The target is a DUF3889 domain-containing protein from Paenibacillus beijingensis.

Target sequence: MLIWAVPALWAVPSISSAEPSYARFGRIAVKETIAKYGAEVVDYRYDGRFPLPDDMAEERFRLWLRKENREFGVTVHMTIVPSTNRLVSIRWESGTS

Starting antibody Fv, numbered sequentially along each chain: VH: QVQLVQSGAEVKKPGASVKVSCKASGYTFGSHHSHWVRQAPGQGLEYMGWIIPIIDLTNYAQKFQGRVTMTRDTSISTVYMEVRRLRSDDTAVYYCATLDPDEDVWGQGTLVTVSS VL: DIVMTQSPSSLSASVGDRVTITCRASQNIGSALHWYQHEPGKAPKLLIYAASSLQGGVTSRFSGSGSGTDFTLTISTLQPEDFATYYCLQDYRGRYTFGGGTKVDIK

Every structure and every change in binding described here is a computational prediction, not an experimental observation.

VH Ile52Pro gives a binder predicted to be far looser than the starting design, our first incumbent. The isoleucine sits in CDR-H2 and rests against target Tyr44. With proline there, the antibody cannot be placed reliably on the target, so we have no new contacts to read. Proline restricts the backbone and lacks an amide hydrogen, which may distort the loop.

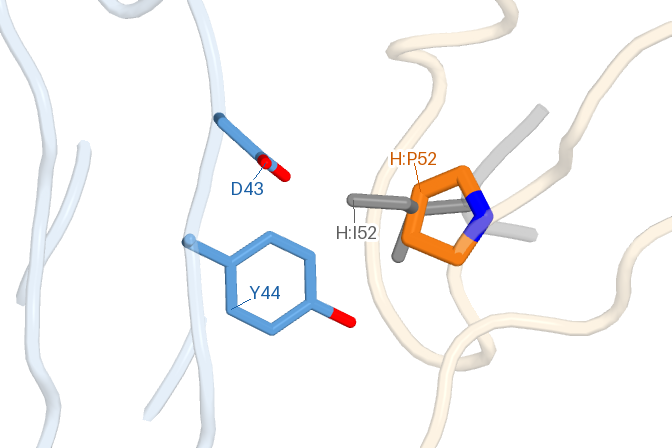
VH Ile52Pro near target Asp43 and Tyr44, with the old side chain gray, the new one orange and target residues blue. Each close-up shows one of several predicted models, with close polar atoms joined by dashes; only those that persist from model to model count as bonds in the text.

The sequence containing VH Ser31Ala is predicted to bind about as tightly as the incumbent. Alanine in this CDR-H1 position leans on target Tyr22 as serine does, suggesting that the hydroxyl is dispensable. Elsewhere, VH Thr28 reaches target Pro20 and VL Arg95 forms a salt bridge with target Glu71, while VH Ile54 leaves target Tyr44. A tie keeps the incumbent in place.

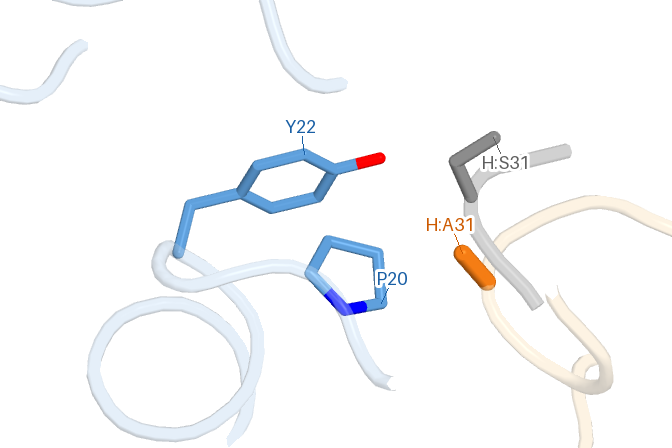
VH Ser31Ala beside target Pro20 and Tyr22.

Carrying VH Tyr27Trp + VH Ile55Thr + VH Leu57Phe + VL Gly94Tyr, the antibody is expected to bind far worse. In the incumbent, VH Ile55 lies against target Arg27, Val30 and Tyr44. VH Leu57 meets target Asp43, which VL Gly94 grazes, and VH Tyr27 has no stable contact. No dependable complex emerges for the mutant. Added polarity at VH 55 or crowding near target Asp43 could be responsible, but simultaneous mutations cannot be told apart.

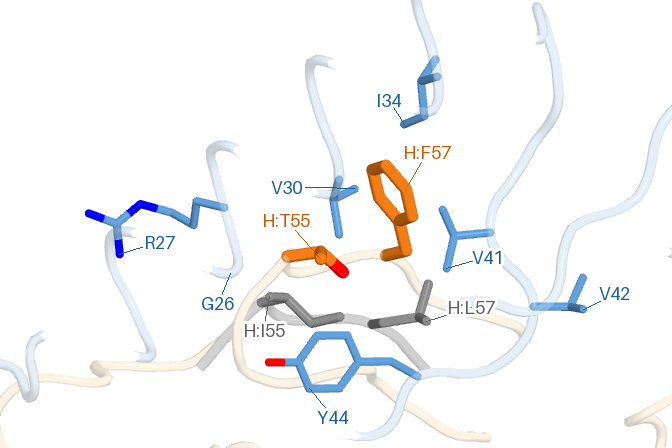
VH Leu57Phe and VH Ile55Thr among target Arg27, Val30, Val42 and Tyr44.

With VH Ser31Gly + VH His33Arg + VH Ile52Asp + VH Glu103Phe, the computed strength of the interaction is essentially undisturbed, and the incumbent stays. VH Arg33 turns a hydrogen bond to target Asp43 into a salt bridge and also engages target Tyr44, to which VH Asp52 hydrogen-bonds. VH Gly31 loses target Tyr22, and VH 103 remains unengaged. As the antibody shifts, VH Ile54 and Ile55 exchange some partners and VH Trp50 leaves target Asp43, so gains and losses may cancel.

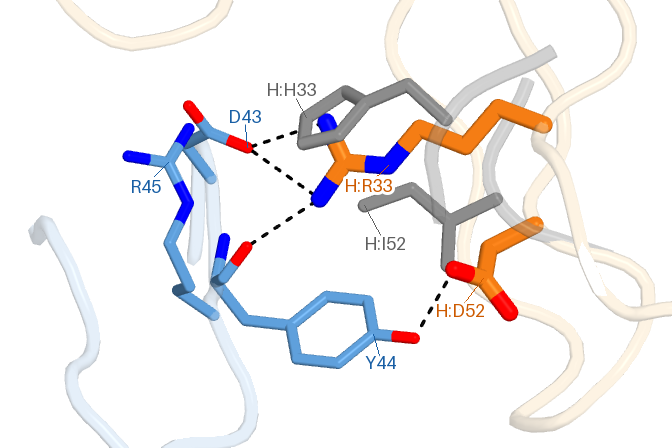
VH His33Arg and VH Ile52Asp with target Asp43, Tyr44 and Arg45.

Against the target, the VH Tyr27Glu + VH Ile54Ala + VH Leu57Asn + VL Arg93Gln mutant is predicted to perform far worse than the incumbent. Originally, VH Ile54 fits against target Ala23 and Tyr44, VH Leu57 against target Asp43, and VL Arg93 against target Trp64. The mutant's placement is uncertain, but altering all these side chains together plausibly removes too much packing surface.

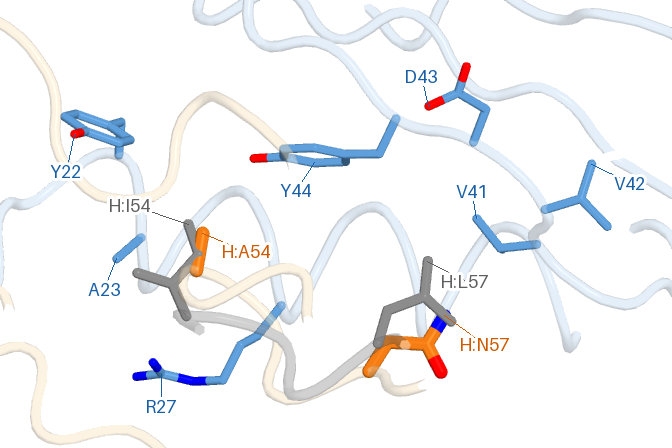
VH Ile54Ala and VH Leu57Asn near target Ala23, Arg27, Asp43 and Tyr44.

The affinity of VH Tyr27Phe + VH Ser31Ala + VH Ile55Thr + VL Gly94Lys is estimated to be far below the incumbent's, with no trustworthy bound structure. VH Ser31Ala is tolerated alone, so suspicion falls on the others. VH Ile55Thr again puts a hydroxyl where a hydrocarbon meets target Val30 and Tyr44. However, both mutants containing it also replace VL Gly94 with something large, an equally possible cause.

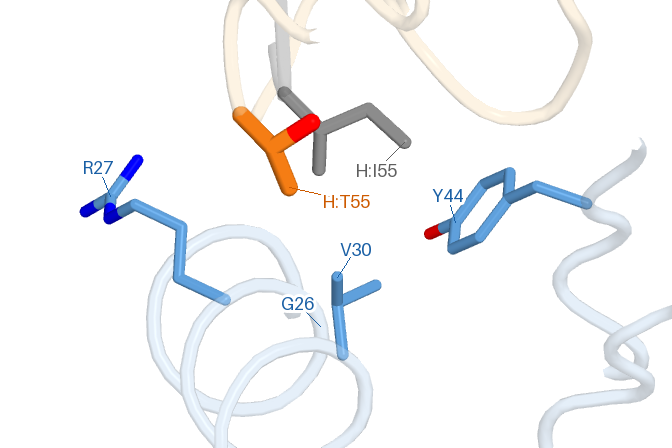
VH Ile55Thr with target Gly26, Arg27, Val30 and Tyr44.

VH Ile54Ser leaves the modelled binder far looser than the incumbent. Besides touching target Ala23 and Tyr44, the isoleucine hydrogen-bonds through its backbone to target Arg27. Serine could in principle keep that bond, yet the mutant finds no convincing position. This single mutation suggests that the nonpolar side chain itself matters.

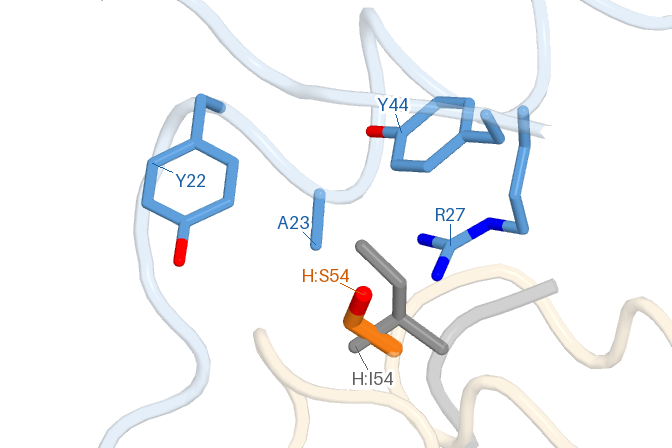
VH Ile54Ser with target Tyr22, Ala23, Arg27 and Tyr44.

The sequence containing VH Ile54Phe is predicted to bind more tightly and becomes the incumbent. The ring gives up target Tyr44 but spreads across target Ala18, Glu19, Pro20 and Ala23, and the backbone bond to target Arg27 survives. The antibody shifts, bringing a hydrogen bond from VH Asn59 to the backbone of target Val42, and another from the backbone of VL Gly94 to target Asp43. VH Ile55 trades target Arg27 and Val30 for Gly26, and VH Ser31 stops packing against target Tyr22. The broader surface and new bonds probably outweigh these losses.

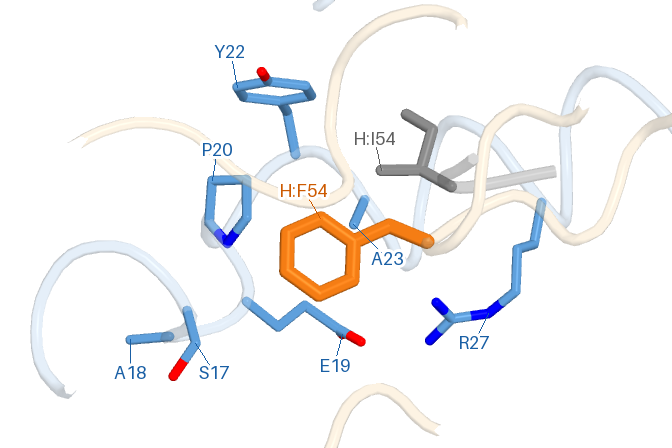
VH Ile54Phe with target Ala18, Glu19, Pro20, Ala23 and Arg27.

Carrying VH Tyr27Asp + VH His33Arg + VH Ile52Trp + VH Phe54Asp, the antibody is expected to bind far worse than the new incumbent. Its bound arrangement is unresolved, so we reason from the old contacts. Aspartate puts a charge where the ring covers target Pro20 and Ala23, and tryptophan may be too bulky beside target Tyr44.

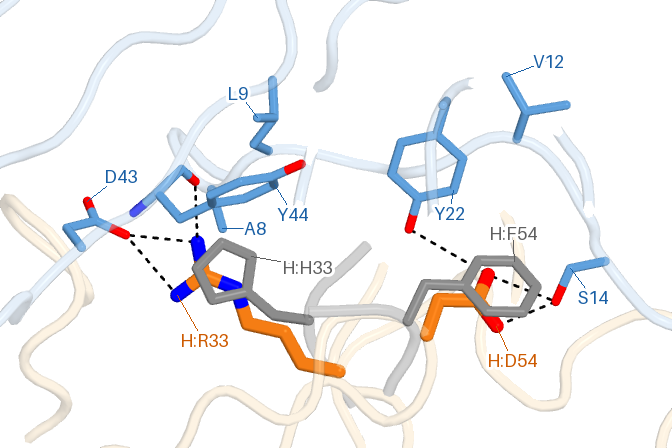
VH Phe54Asp and VH His33Arg, with target residues including Tyr22, Asp43 and Tyr44.

With VH Gly26Ala + VH Ser31Gly + VH Ile52Val + VL Arg93Thr, the predicted interaction is severely undermined. In the shifted complex, VH 26 loses its backbone hydrogen bond to target Ser16. VH 31 bonds to target Tyr22 through its backbone instead of its side chain, and VH Val52 still meets target Tyr44. In CDR-L3, VL Thr93 only brushes target Trp64, where arginine rests against it. The losses at VH 26 and VL 93 are candidate causes, though neither is isolated.

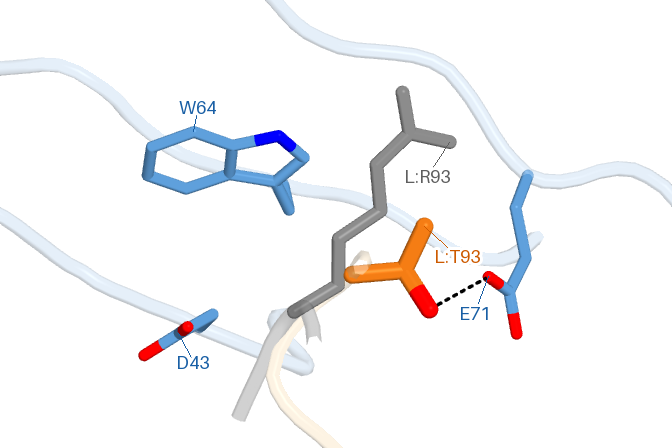
VL Arg93Thr near target Asp43, Trp64 and Glu71.

Against the target, VL Arg93Gln alone is computed to perform far worse than the incumbent. Glutamine still lies against target Trp64, and VH Ile55 even regains target Arg27, so the contacts do not explain the drop. Arginine's positive charge may suit the aromatic ring and the nearby acidic residues in a way a neutral amide cannot.

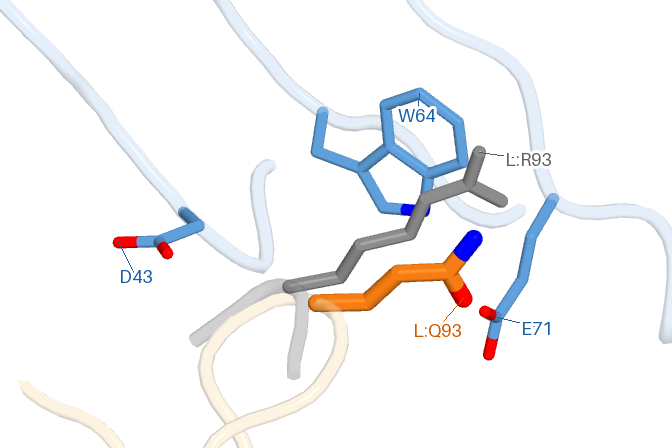
VL Arg93Gln near target Asp43, Trp64 and Glu71.

The affinity of the VH Thr58Arg mutant is estimated to be close to the incumbent's, and the mutation is not kept. Neither side chain holds a lasting contact with the target. Although this position belongs to CDR-H2 and both its neighbours reach the interface, it seems to contribute little itself.

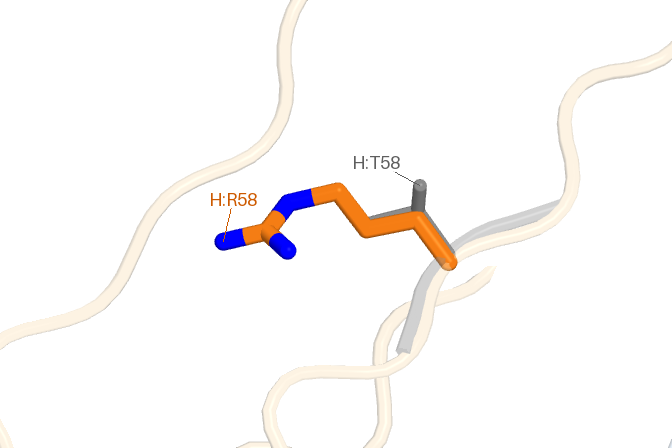
VH Thr58Arg, with no target residue close enough to draw.

VH Phe54Val gives a binder predicted to be looser than the incumbent. Valine touches target Tyr22 and Ala23 and keeps the backbone bond to target Arg27, but no longer reaches target Ala18, Glu19 or Pro20. The antibody shifts and recovers some starting contacts at VH 31 and 55, while VH Asn59 loses target Val42 and VH Leu57 loses target Val41. Size therefore appears to matter here as well as nonpolar character.

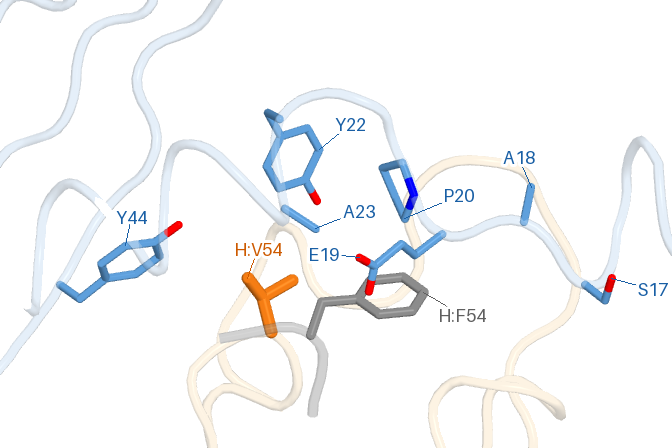
VH Phe54Val with target Ala18, Glu19, Pro20, Tyr22 and Ala23.

The sequence containing VH Ser31Leu + VH His33Arg + VH Asn59Tyr + VL Arg95Tyr is predicted to bind far more loosely, and yields no reliable complex. In the incumbent, these positions make polar contacts with target Tyr22, Asp43, Val42 and Glu71, respectively. Bulky replacements may disrupt that network, though no one mutation can be blamed.

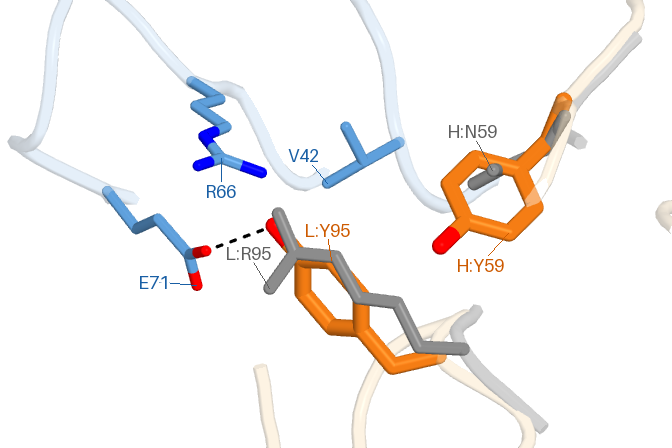
VL Arg95Tyr and VH Asn59Tyr with target Val42, Arg66 and Glu71.

Carrying VL Arg95Gly, the antibody is expected to bind like the incumbent, which is retained. The arginine forms a salt bridge with target Glu71 but also sits near the positively charged target Arg66. Glycine engages neither, so attraction and repulsion plausibly disappear together. Always judge a salt bridge alongside the charges around it.

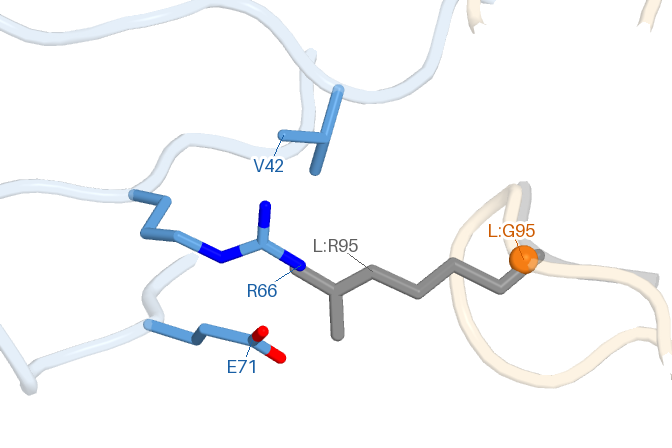
VL Arg95Gly with target Val42, Arg66 and Glu71.

With VH His33Lys + VH Ile55Val + VL Ser31Asn + VL Ser53Asn, the modelled interaction is reinforced, and all four mutations pass into the new incumbent. VH Lys33 makes a salt bridge with target Asp43 in place of histidine's hydrogen bond. VH Val55 keeps target Gly26 and Tyr44 while exchanging target Ala23 for Arg27, and VH Leu57 gains target Tyr44. Neither VL position has a stable contact before or after. The VH pair is thus the likelier source of the gain, but neither is tested alone.

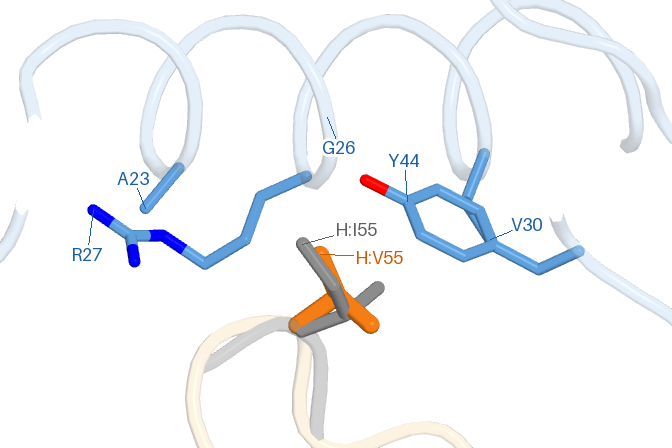
VH Ile55Val among target Ala23, Gly26, Arg27, Val30 and Tyr44.

Against the target, the VH Lys33Gly mutant is predicted to perform far worse than this incumbent. Glycine cannot form the salt bridge to target Asp43, and the antibody no longer settles into a credible position. The charge pair is probably an anchor, although glycine could also leave a gap or loosen CDR-H1.

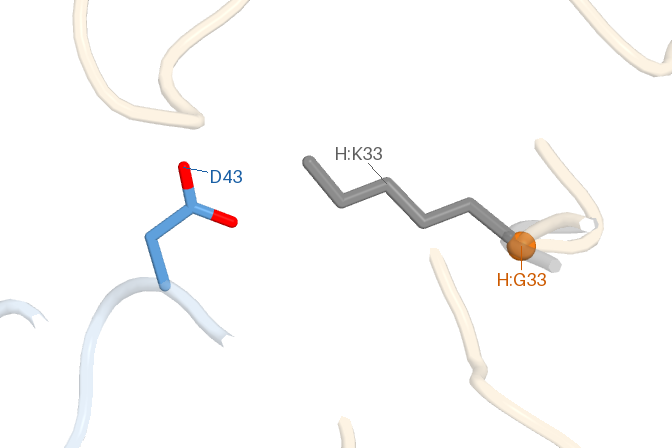
VH Lys33Gly laid onto the earlier design's pose, beside target Asp43.

The affinity of the VH Ile52Val mutant is estimated to be far higher, making it the incumbent. Valine, one carbon smaller, still rests on target Tyr44. The differences lie elsewhere: VH Ser31 and His32 now meet target Tyr46, and framework residue VH Thr74 hydrogen-bonds to target Glu19, while VH Ser31 loses its bond to target Tyr22 and VH Leu57 leaves target Val41. Trimming the side chain may let the surrounding surfaces fit more closely. The same mutation appears earlier in a much poorer combination, where its companions or the different background may have masked its value.

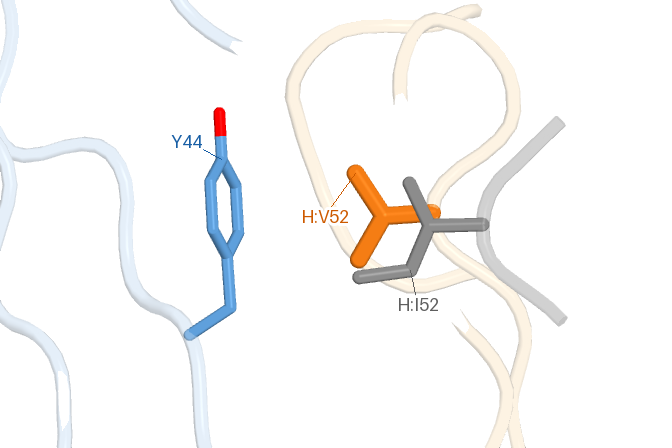
VH Ile52Val beside target Tyr44.

This mutant is the best design overall, with a confidently modelled interface and far better predicted binding than the start. It carries VH His33Lys + VH Ile52Val + VH Ile54Phe + VH Ile55Val + VL Ser31Asn + VL Ser53Asn.

Final sequence: VH: QVQLVQSGAEVKKPGASVKVSCKASGYTFGSHKSHWVRQAPGQGLEYMGWIVPFVDLTNYAQKFQGRVTMTRDTSISTVYMEVRRLRSDDTAVYYCATLDPDEDVWGQGTLVTVSS VL: DIVMTQSPSSLSASVGDRVTITCRASQNIGNALHWYQHEPGKAPKLLIYAASNLQGGVTSRFSGSGSGTDFTLTISTLQPEDFATYYCLQDYRGRYTFGGGTKVDIK

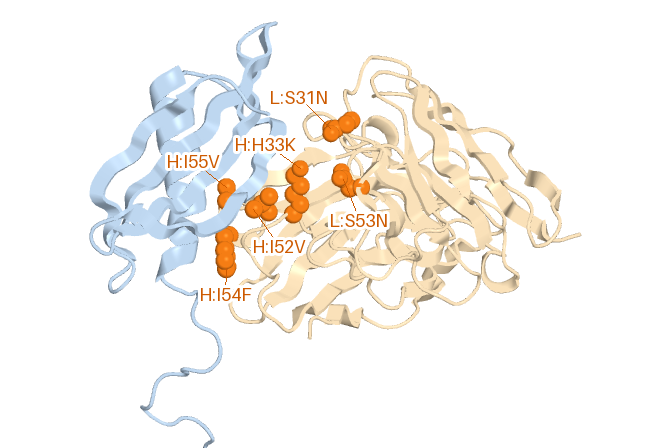
The final complex, with the target pale blue, the binder pale orange and side chains that differ from the start as orange spheres.

For this target, the predictions favor a largely nonpolar CDR-H2 that spans the helix around target Ala23 and the strand around target Tyr44. Size has to suit each position. VH 52 does best with a compact valine on target Tyr44, whereas VH 54 does best with a broad phenylalanine over target Glu19, Pro20 and Ala23. Valine or isoleucine serves at VH 55, with VH Leu57 alongside.

Around that core, the predictions favor lysine at VH 33 to pair with target Asp43, and arginine at VL 93 against target Trp64. Supporting contacts come from VH Trp50 and the backbone of VL Gly94 at target Asp43, VH Asn59 at target Val42, and VH Ser31 and His32 at target Tyr46. VH 58 and VL 95 each tolerate the single mutation tried there.

The predictions argue against proline at VH 52, small or polar residues at VH 54, glycine at VH 33 and loss of the arginine at VL 93. Threonine at VH 55 and large residues at VL 94 also look unfavorable, though that evidence comes only from combined mutations.